Student: The site I'm looking at is a mostly helical surface crowded with lysines, but with glutamates and an asparagine set among them. A binder has to offer acid to the lysines without pushing the same charge against the glutamates. The target is a Sigma-54 modulation protein-like ribosome-associated protein from Flavobacteriaceae, and the starting binder is an antibody Fv.
Target sequence: METIFEFVNIDKSENLEAFTQKKLNKLETKYDWIVRANIFFKRDENKKPNGYITEVRLSAPGPEIFAQSDENSFEASIAETTRDLDRQCEKRKAKMSTH
Starting antibody, heavy and light chains: VH: EVQLVESGGGLVQPGGSLRLSCAASGFTFSDYFMNWVRQAPGKGLEWVSYITESGNEKYYADSVKGRFTISRDNAKNSLYLQMNSLRAEDTAVYYCARNLTTDGSQKGFDHWGQGTLVTVSS VL: DIQLTQSPSSLSASVGDRVTITCQASQDIDDDLNWYQQKPGKAPKLLIYDASNLYTGVPSRFSGSGSGTDFTFTISSLQPEDIATYYCQQLESIDVYTFGGGTKVEIK
How should I read the residue numbers and the results?

Tutor: Numbers simply count along each chain as shown, with H: for the binder's heavy chain and L: for its light chain. Everything here, complexes and binding outcomes alike, is computed, not measured. Each design is compared with the current lead, the best one so far.

Student: The first design carries H:E53K, in the second heavy-chain loop (CDR-H2). What does swapping an acid for a base do there?

Tutor: It is more likely to bind than the start, by the model, and becomes the current lead. H:Glu53 sits close to target Glu14, so two negative charges face each other. H:Lys53 makes only a marginal contact with Glu14, so the likely gain is relief from repulsion rather than a strong new bond.

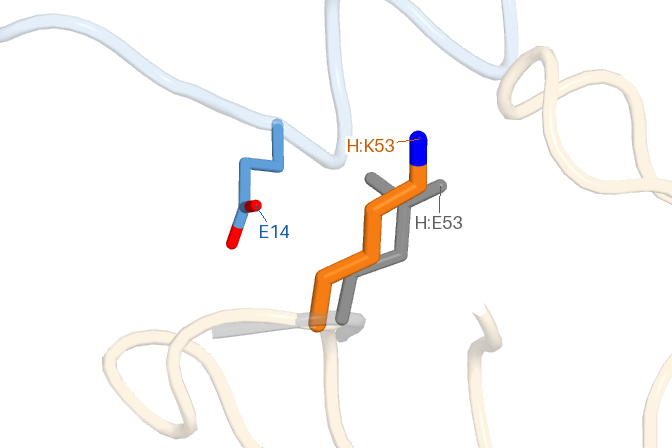
H:E53K beside target Glu14, with the old side chain in gray, the new one in orange and the target in blue. Here and below, any dashes link polar atoms that lie close in one sampled model; some don't hold up in repeat predictions, and the text doesn't count them.

Student: Next is H:E57K, further along the same loop. It is the same kind of swap, so does it behave the same way?

Tutor: No, this design ranks far lower, and the current lead stays. H:Glu57 also lies near target Glu14, but its side chain hydrogen-bonds to Ser13 and to the backbone of Glu14 and Asn15, and it packs on Ser13 and Asn15. With lysine, the model finds no placement it can trust at this position. Presumably lysine, with its opposite charge, can't stand in for glutamate in that hydrogen-bond network.

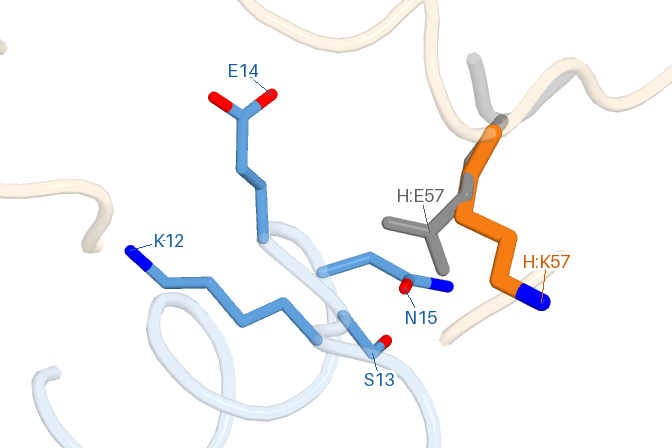
H:E57K with target residues Lys12, Ser13, Glu14 and Asn15.

Student: Then H:K53R + H:Y59T, both in CDR-H2. One trades a base for another base, and the other trims an aromatic down to a small polar residue. What is the result?

Tutor: It comes out level with the current lead, which stays. H:Arg53 forms a salt bridge with target Glu14, where H:Lys53 has only a marginal contact. H:Tyr59 hydrogen-bonds to and packs on Asn15, while H:Thr59 hardly reaches it. Elsewhere, H:Tyr50 gains packing on Asn15 and L:Ile94 loses a backbone hydrogen bond to it. A gain at 53 may be offsetting a loss at 59, but the pair can't show that.

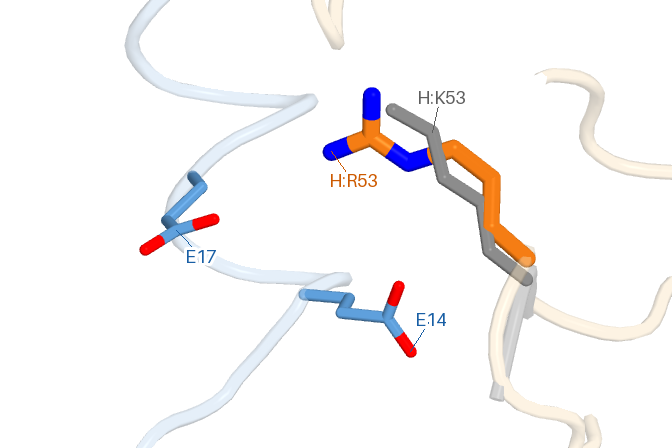
H:K53R with target residues Glu14 and Glu17.

Student: The next mutation is H:S54Y, still in CDR-H2. Does a large aromatic suit that spot?

Tutor: The prediction puts it far behind, so the current lead is unchanged. H:Ser54 holds target Glu14 twice, through its backbone and through its side chain. H:Tyr54 keeps the backbone hydrogen bond and packs on Glu14, but the side-chain hydrogen bond is gone. H:Lys53 even gains a backbone hydrogen bond to Glu14, which doesn't rescue the design. Tyrosine's bulk is probably part of the problem.

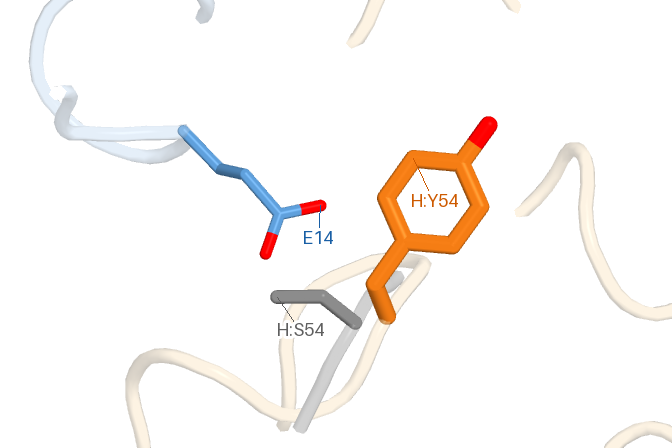
H:S54Y beside target Glu14.

Student: What about H:S54V, a much smaller change at the same position?

Tutor: That one is less likely to bind than the current lead, by the model, though the drop is milder than with tyrosine. Valine, too, keeps the backbone hydrogen bond to target Glu14 and packs on it, while losing the side-chain hydrogen bond. H:Lys53 picks up a backbone hydrogen bond and packing on Glu14. Both replacements lose serine's side-chain bond and both fall behind, so that bond plausibly matters. The lead stays as it was.

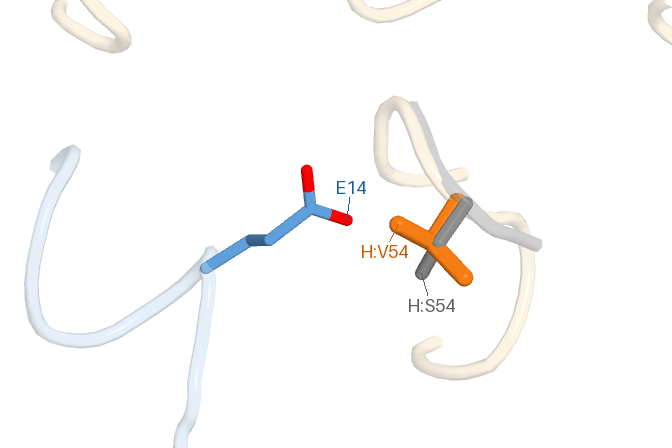
H:S54V beside target Glu14.

Student: Now H:D103K, in the third heavy-chain loop (CDR-H3). It puts a base on a surface rich in lysines. How does it fare?

Tutor: It ranks higher and becomes the current lead. H:Asp103 packs on target Gln21, whereas H:Lys103 makes a backbone hydrogen bond to Asn25. H:Lys53 gains a backbone hydrogen bond to Glu14 and packing on it, and L:Glu92 gains a salt bridge with Lys22. No contact is listed for the new lysine's charged end, so the contacts don't explain why this side chain helps.

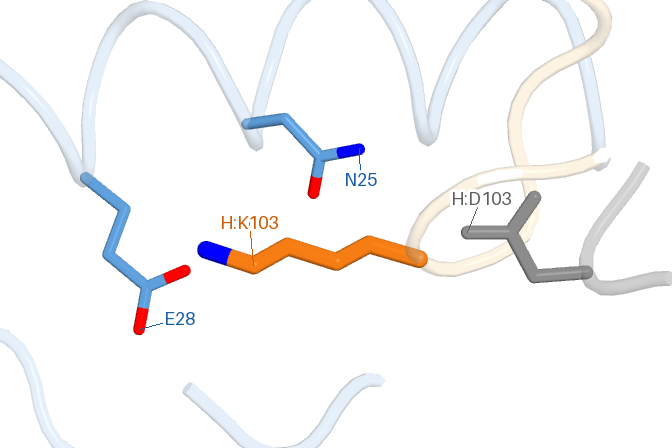
H:D103K with target residues Asn25 and Glu28, the old binder laid onto the new pose.

Student: H:S105Y + L:D30E comes next. The first is in CDR-H3, the second in the first light-chain loop (CDR-L1). Do they change anything?

Tutor: Not noticeably: the design ties with the current lead, which stays. H:Ser105 packs on target Lys22 alone, while H:Tyr105 spreads over Ala18, Gln21, Lys22 and Asn25. L:Asp30 has a salt bridge with Lys26, and L:Glu30 keeps it and adds one with Lys23. Against that, H:Thr52 loses its hydrogen bond to Glu14. More contact, then, doesn't bring a better predicted rank.

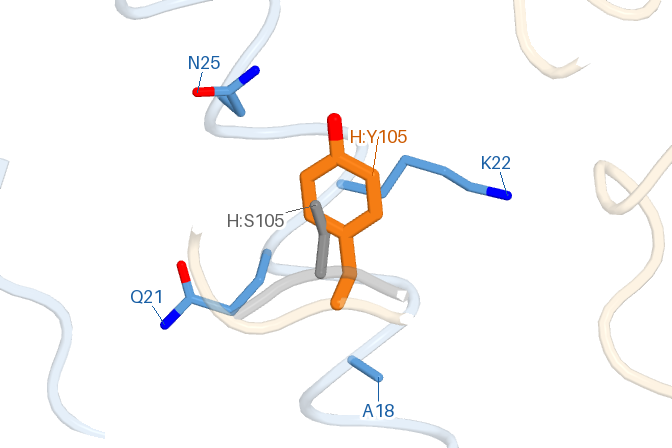
H:S105Y with target residues Ala18, Gln21, Lys22 and Asn25.

Student: And L:D30E + L:D32V, both in CDR-L1? One keeps the acid and the other removes it.

Tutor: No real difference in the prediction, and the lead remains. L:Asp32 bridges target Lys22 and Lys26, while L:Val32 only packs on Lys22. L:Glu30 again bridges both Lys23 and Lys26. Perhaps the neighboring acids supply enough negative charge to cover the loss, though the two mutations aren't separated.

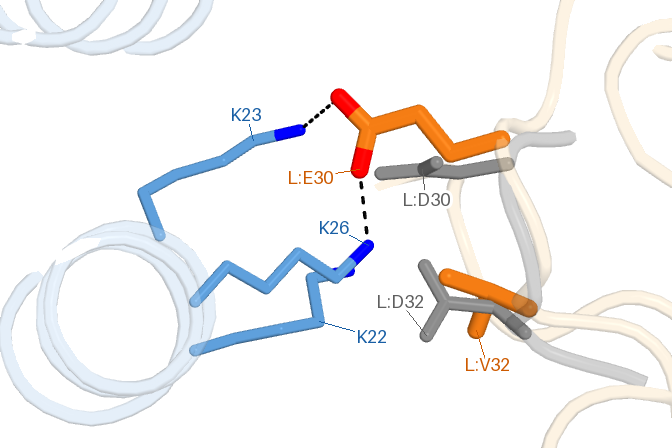
L:D30E + L:D32V with target residues Lys22, Lys23 and Lys26.

Student: The next pair is H:S105A + L:L91H, in CDR-H3 and the third light-chain loop (CDR-L3). What happens?

Tutor: This design comes out ahead and is the new current lead. Yet the direct contacts hardly move. H:Ala105 packs on target Lys22 as H:Ser105 does, and L:His91 keeps the backbone hydrogen bond to Lys22 that L:Leu91 makes. Elsewhere, H:Tyr50 gains packing on Asn15 and L:Glu92 loses its salt bridge with Lys22. Those contacts don't account for the gain, and neither mutation can claim it alone.

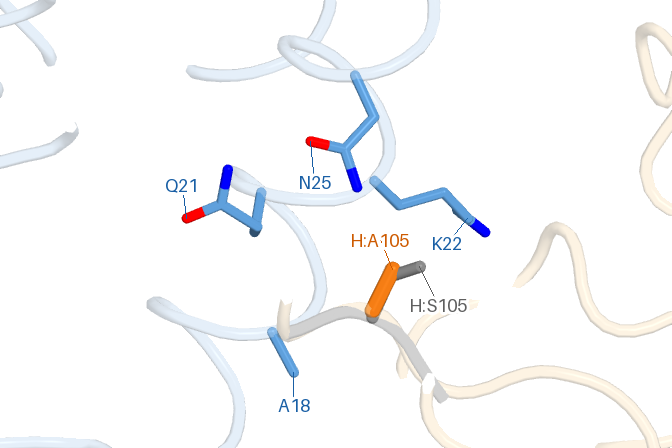
H:S105A with target residues Ala18, Gln21, Lys22 and Asn25.

Student: Then H:Y59K + H:G104R, in CDR-H2 and CDR-H3. Does adding two bases matter here?

Tutor: It ranks about even with the current lead, which is kept. H:Lys59 loses the hydrogen bond and packing that H:Tyr59 has with target Asn15, leaving a faint contact. H:Gly104 only grazes Ala18 and Gln21, whereas H:Arg104 hydrogen-bonds to Thr3 and packs on Gln21. The new reach may make up for what is lost at 59, but the pair leaves that open.

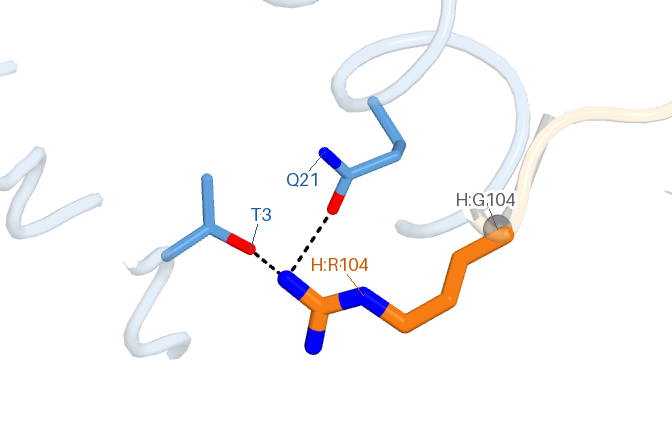
H:G104R with target residues Thr3 and Gln21.

Student: L:E92H stands alone, in CDR-L3. What does losing that acid cost?

Tutor: Next to nothing, by the model; the design matches the current lead without replacing it. L:Glu92 makes a backbone hydrogen bond to target Lys22 and a salt bridge with Lys23, but it also sits near Glu75, a like charge. L:His92 keeps only the backbone bond. Losing an attraction and a repulsion together could plausibly leave the balance where it was.

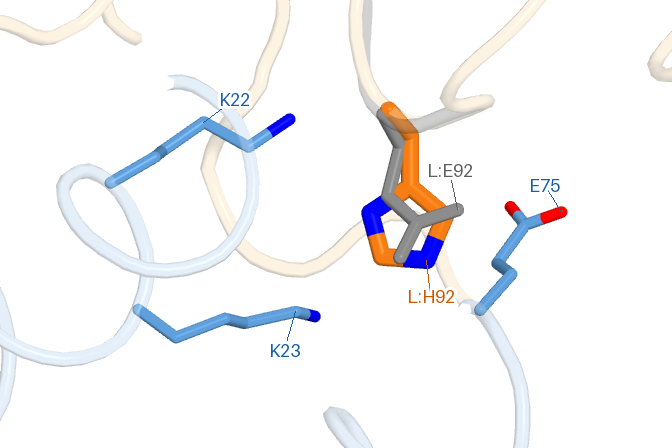
L:E92H with target residues Lys22, Lys23 and Glu75.

Student: H:A105S + L:D30E puts serine back at 105. Does that undo anything?

Tutor: The prediction shows no clear change, so the lead stands. H:Ser105 packs on target Lys22 just as H:Ala105 does. L:Glu30 bridges Lys23 as well as Lys26, but loses the packing on Lys26 that L:Asp30 has. H:Tyr50 also loses its packing on Asn15. Alanine and serine look close to interchangeable here, with the caveat that L:D30E came along.

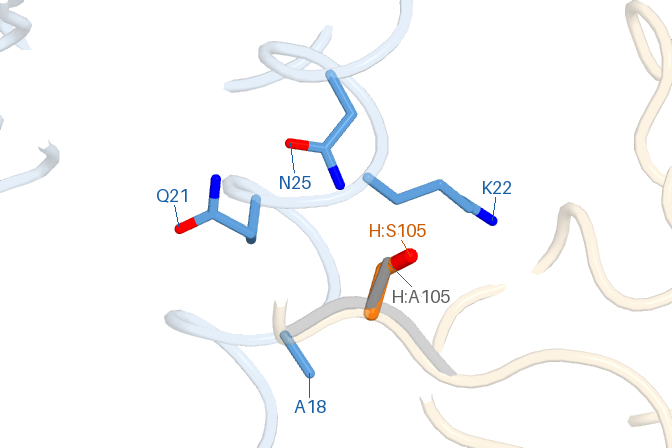
H:A105S with target residues Ala18, Gln21, Lys22 and Asn25.

Student: Next, L:I94L + L:D95N, neighbors in CDR-L3. One reshapes a greasy side chain and the other removes a charge. Where does that land?

Tutor: It is more likely to bind, by the model, and takes over as the current lead. L:Ile94 packs on target Asn15, Phe19 and Glu75; L:Leu94 packs on Leu16, Phe19 and Glu75, and the backbone hydrogen bond to Glu75 remains. L:Asp95 has its charge close to Glu75, while L:Asn95 is neutral and hydrogen-bonds to Asn15. H:Thr52 also gains packing on Asn15. Less repulsion at 95 is a fair inference, but the credit belongs to the pair.

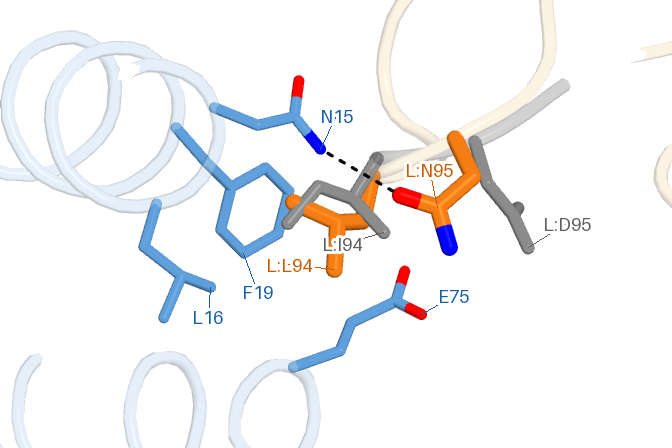
L:I94L + L:D95N with target residues Asn15, Leu16, Phe19 and Glu75.

Student: H:T52Y + L:E92V enlarges a CDR-H2 residue and makes a CDR-L3 one greasy. How does it rank?

Tutor: Far lower, and the lead holds. H:Thr52 hydrogen-bonds to target Glu14; H:Tyr52 bonds to Asn15 instead, still packing on both. H:Phe33 loses its packing on Glu14 and Asn15, and H:Tyr50 its packing on Asn15. L:Val92 gives up both the backbone bond to Lys22 and the salt bridge with Lys23. The bulkier tyrosine may be crowding its neighbors, but the two mutations can't be told apart.

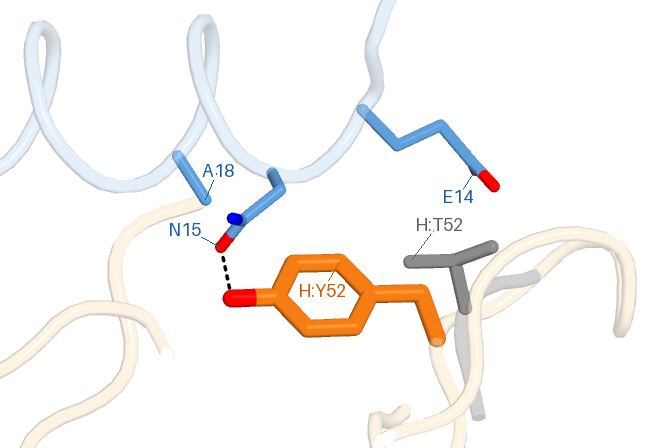
H:T52Y with target residues Glu14, Asn15 and Ala18.

Student: And H:A105G, which strips position 105 of its side chain?

Tutor: It ranks lower, so the current lead stays. H:Ala105 packs on target Lys22, but H:Gly105 merely skims Ala18 and Lys22. H:Lys103 loses its backbone bond to Asn25, and H:Lys53 loses its backbone bond to and packing on Glu14. L:His91 gains a hydrogen bond to Lys22, which isn't enough. Even a small side chain at 105 seems to be worth having.

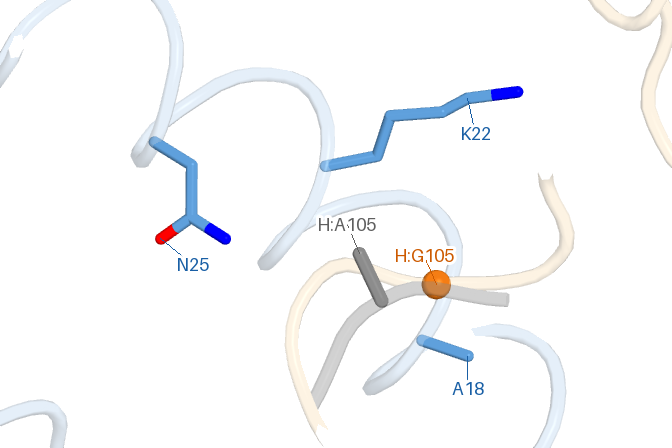
H:A105G with target residues Ala18, Lys22 and Asn25.

Student: So which design finishes on top?

Tutor: The one carrying H:E53K + H:D103K + H:S105A + L:L91H + L:I94L + L:D95N. It ranks far above the start, and its modeled interface is confident.
Final design: VH: EVQLVESGGGLVQPGGSLRLSCAASGFTFSDYFMNWVRQAPGKGLEWVSYITKSGNEKYYADSVKGRFTISRDNAKNSLYLQMNSLRAEDTAVYYCARNLTTKGAQKGFDHWGQGTLVTVSS VL: DIQLTQSPSSLSASVGDRVTITCQASQDIDDDLNWYQQKPGKAPKLLIYDASNLYTGVPSRFSGSGSGTDFTFTISSLQPEDIATYYCQQHESLNVYTFGGGTKVEIK

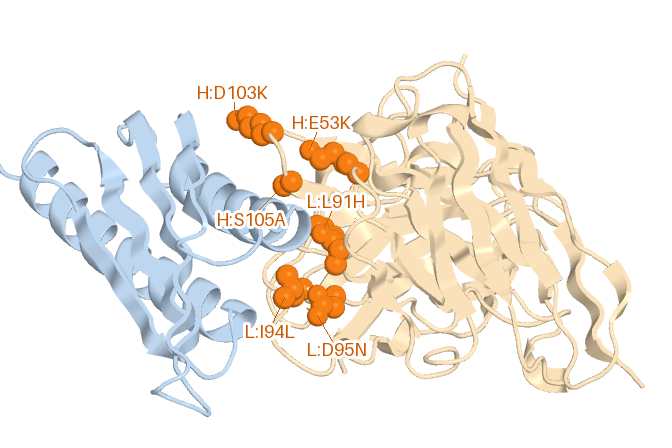
The whole final complex, target in pale blue and binder in pale orange, with the side chains that differ from the start as orange spheres.

Student: What does this target want from a binder, then?

Tutor: The predictions favor a CDR-H2 that grips target Ser13, Glu14 and Asn15 with small or hydrogen-bonding side chains. Keep serine at H:54, since tyrosine and valine both fall behind, and glutamate at H:57, where lysine fails badly. At H:53, lysine is favored over glutamate, and arginine holds level in a pair. Threonine at H:52 looks worth keeping, though tyrosine was tried there only alongside L:E92V. H:59 seems forgiving, with threonine and lysine both level in pairs.

In CDR-H3, lysine is favored over aspartate at H:103, for reasons the contacts don't show. H:105 wants some side chain, even a small one, rather than glycine.

On the light chain, acids at L:30, L:31 and L:32 face Lys22 and Lys26. Aspartate and glutamate both serve at L:30, and L:32 may tolerate valine. Histidine does as well as glutamate at L:92. Near Glu75, leucine at L:94 with neutral asparagine at L:95 is favored as a pair. What to avoid is acid facing a glutamate without useful bonds of its own, and bulk where a small polar residue already fits. Judge each acid by its bonds as well as its neighbors: H:Glu57 also sits near Glu14, and the predictions still favor keeping it.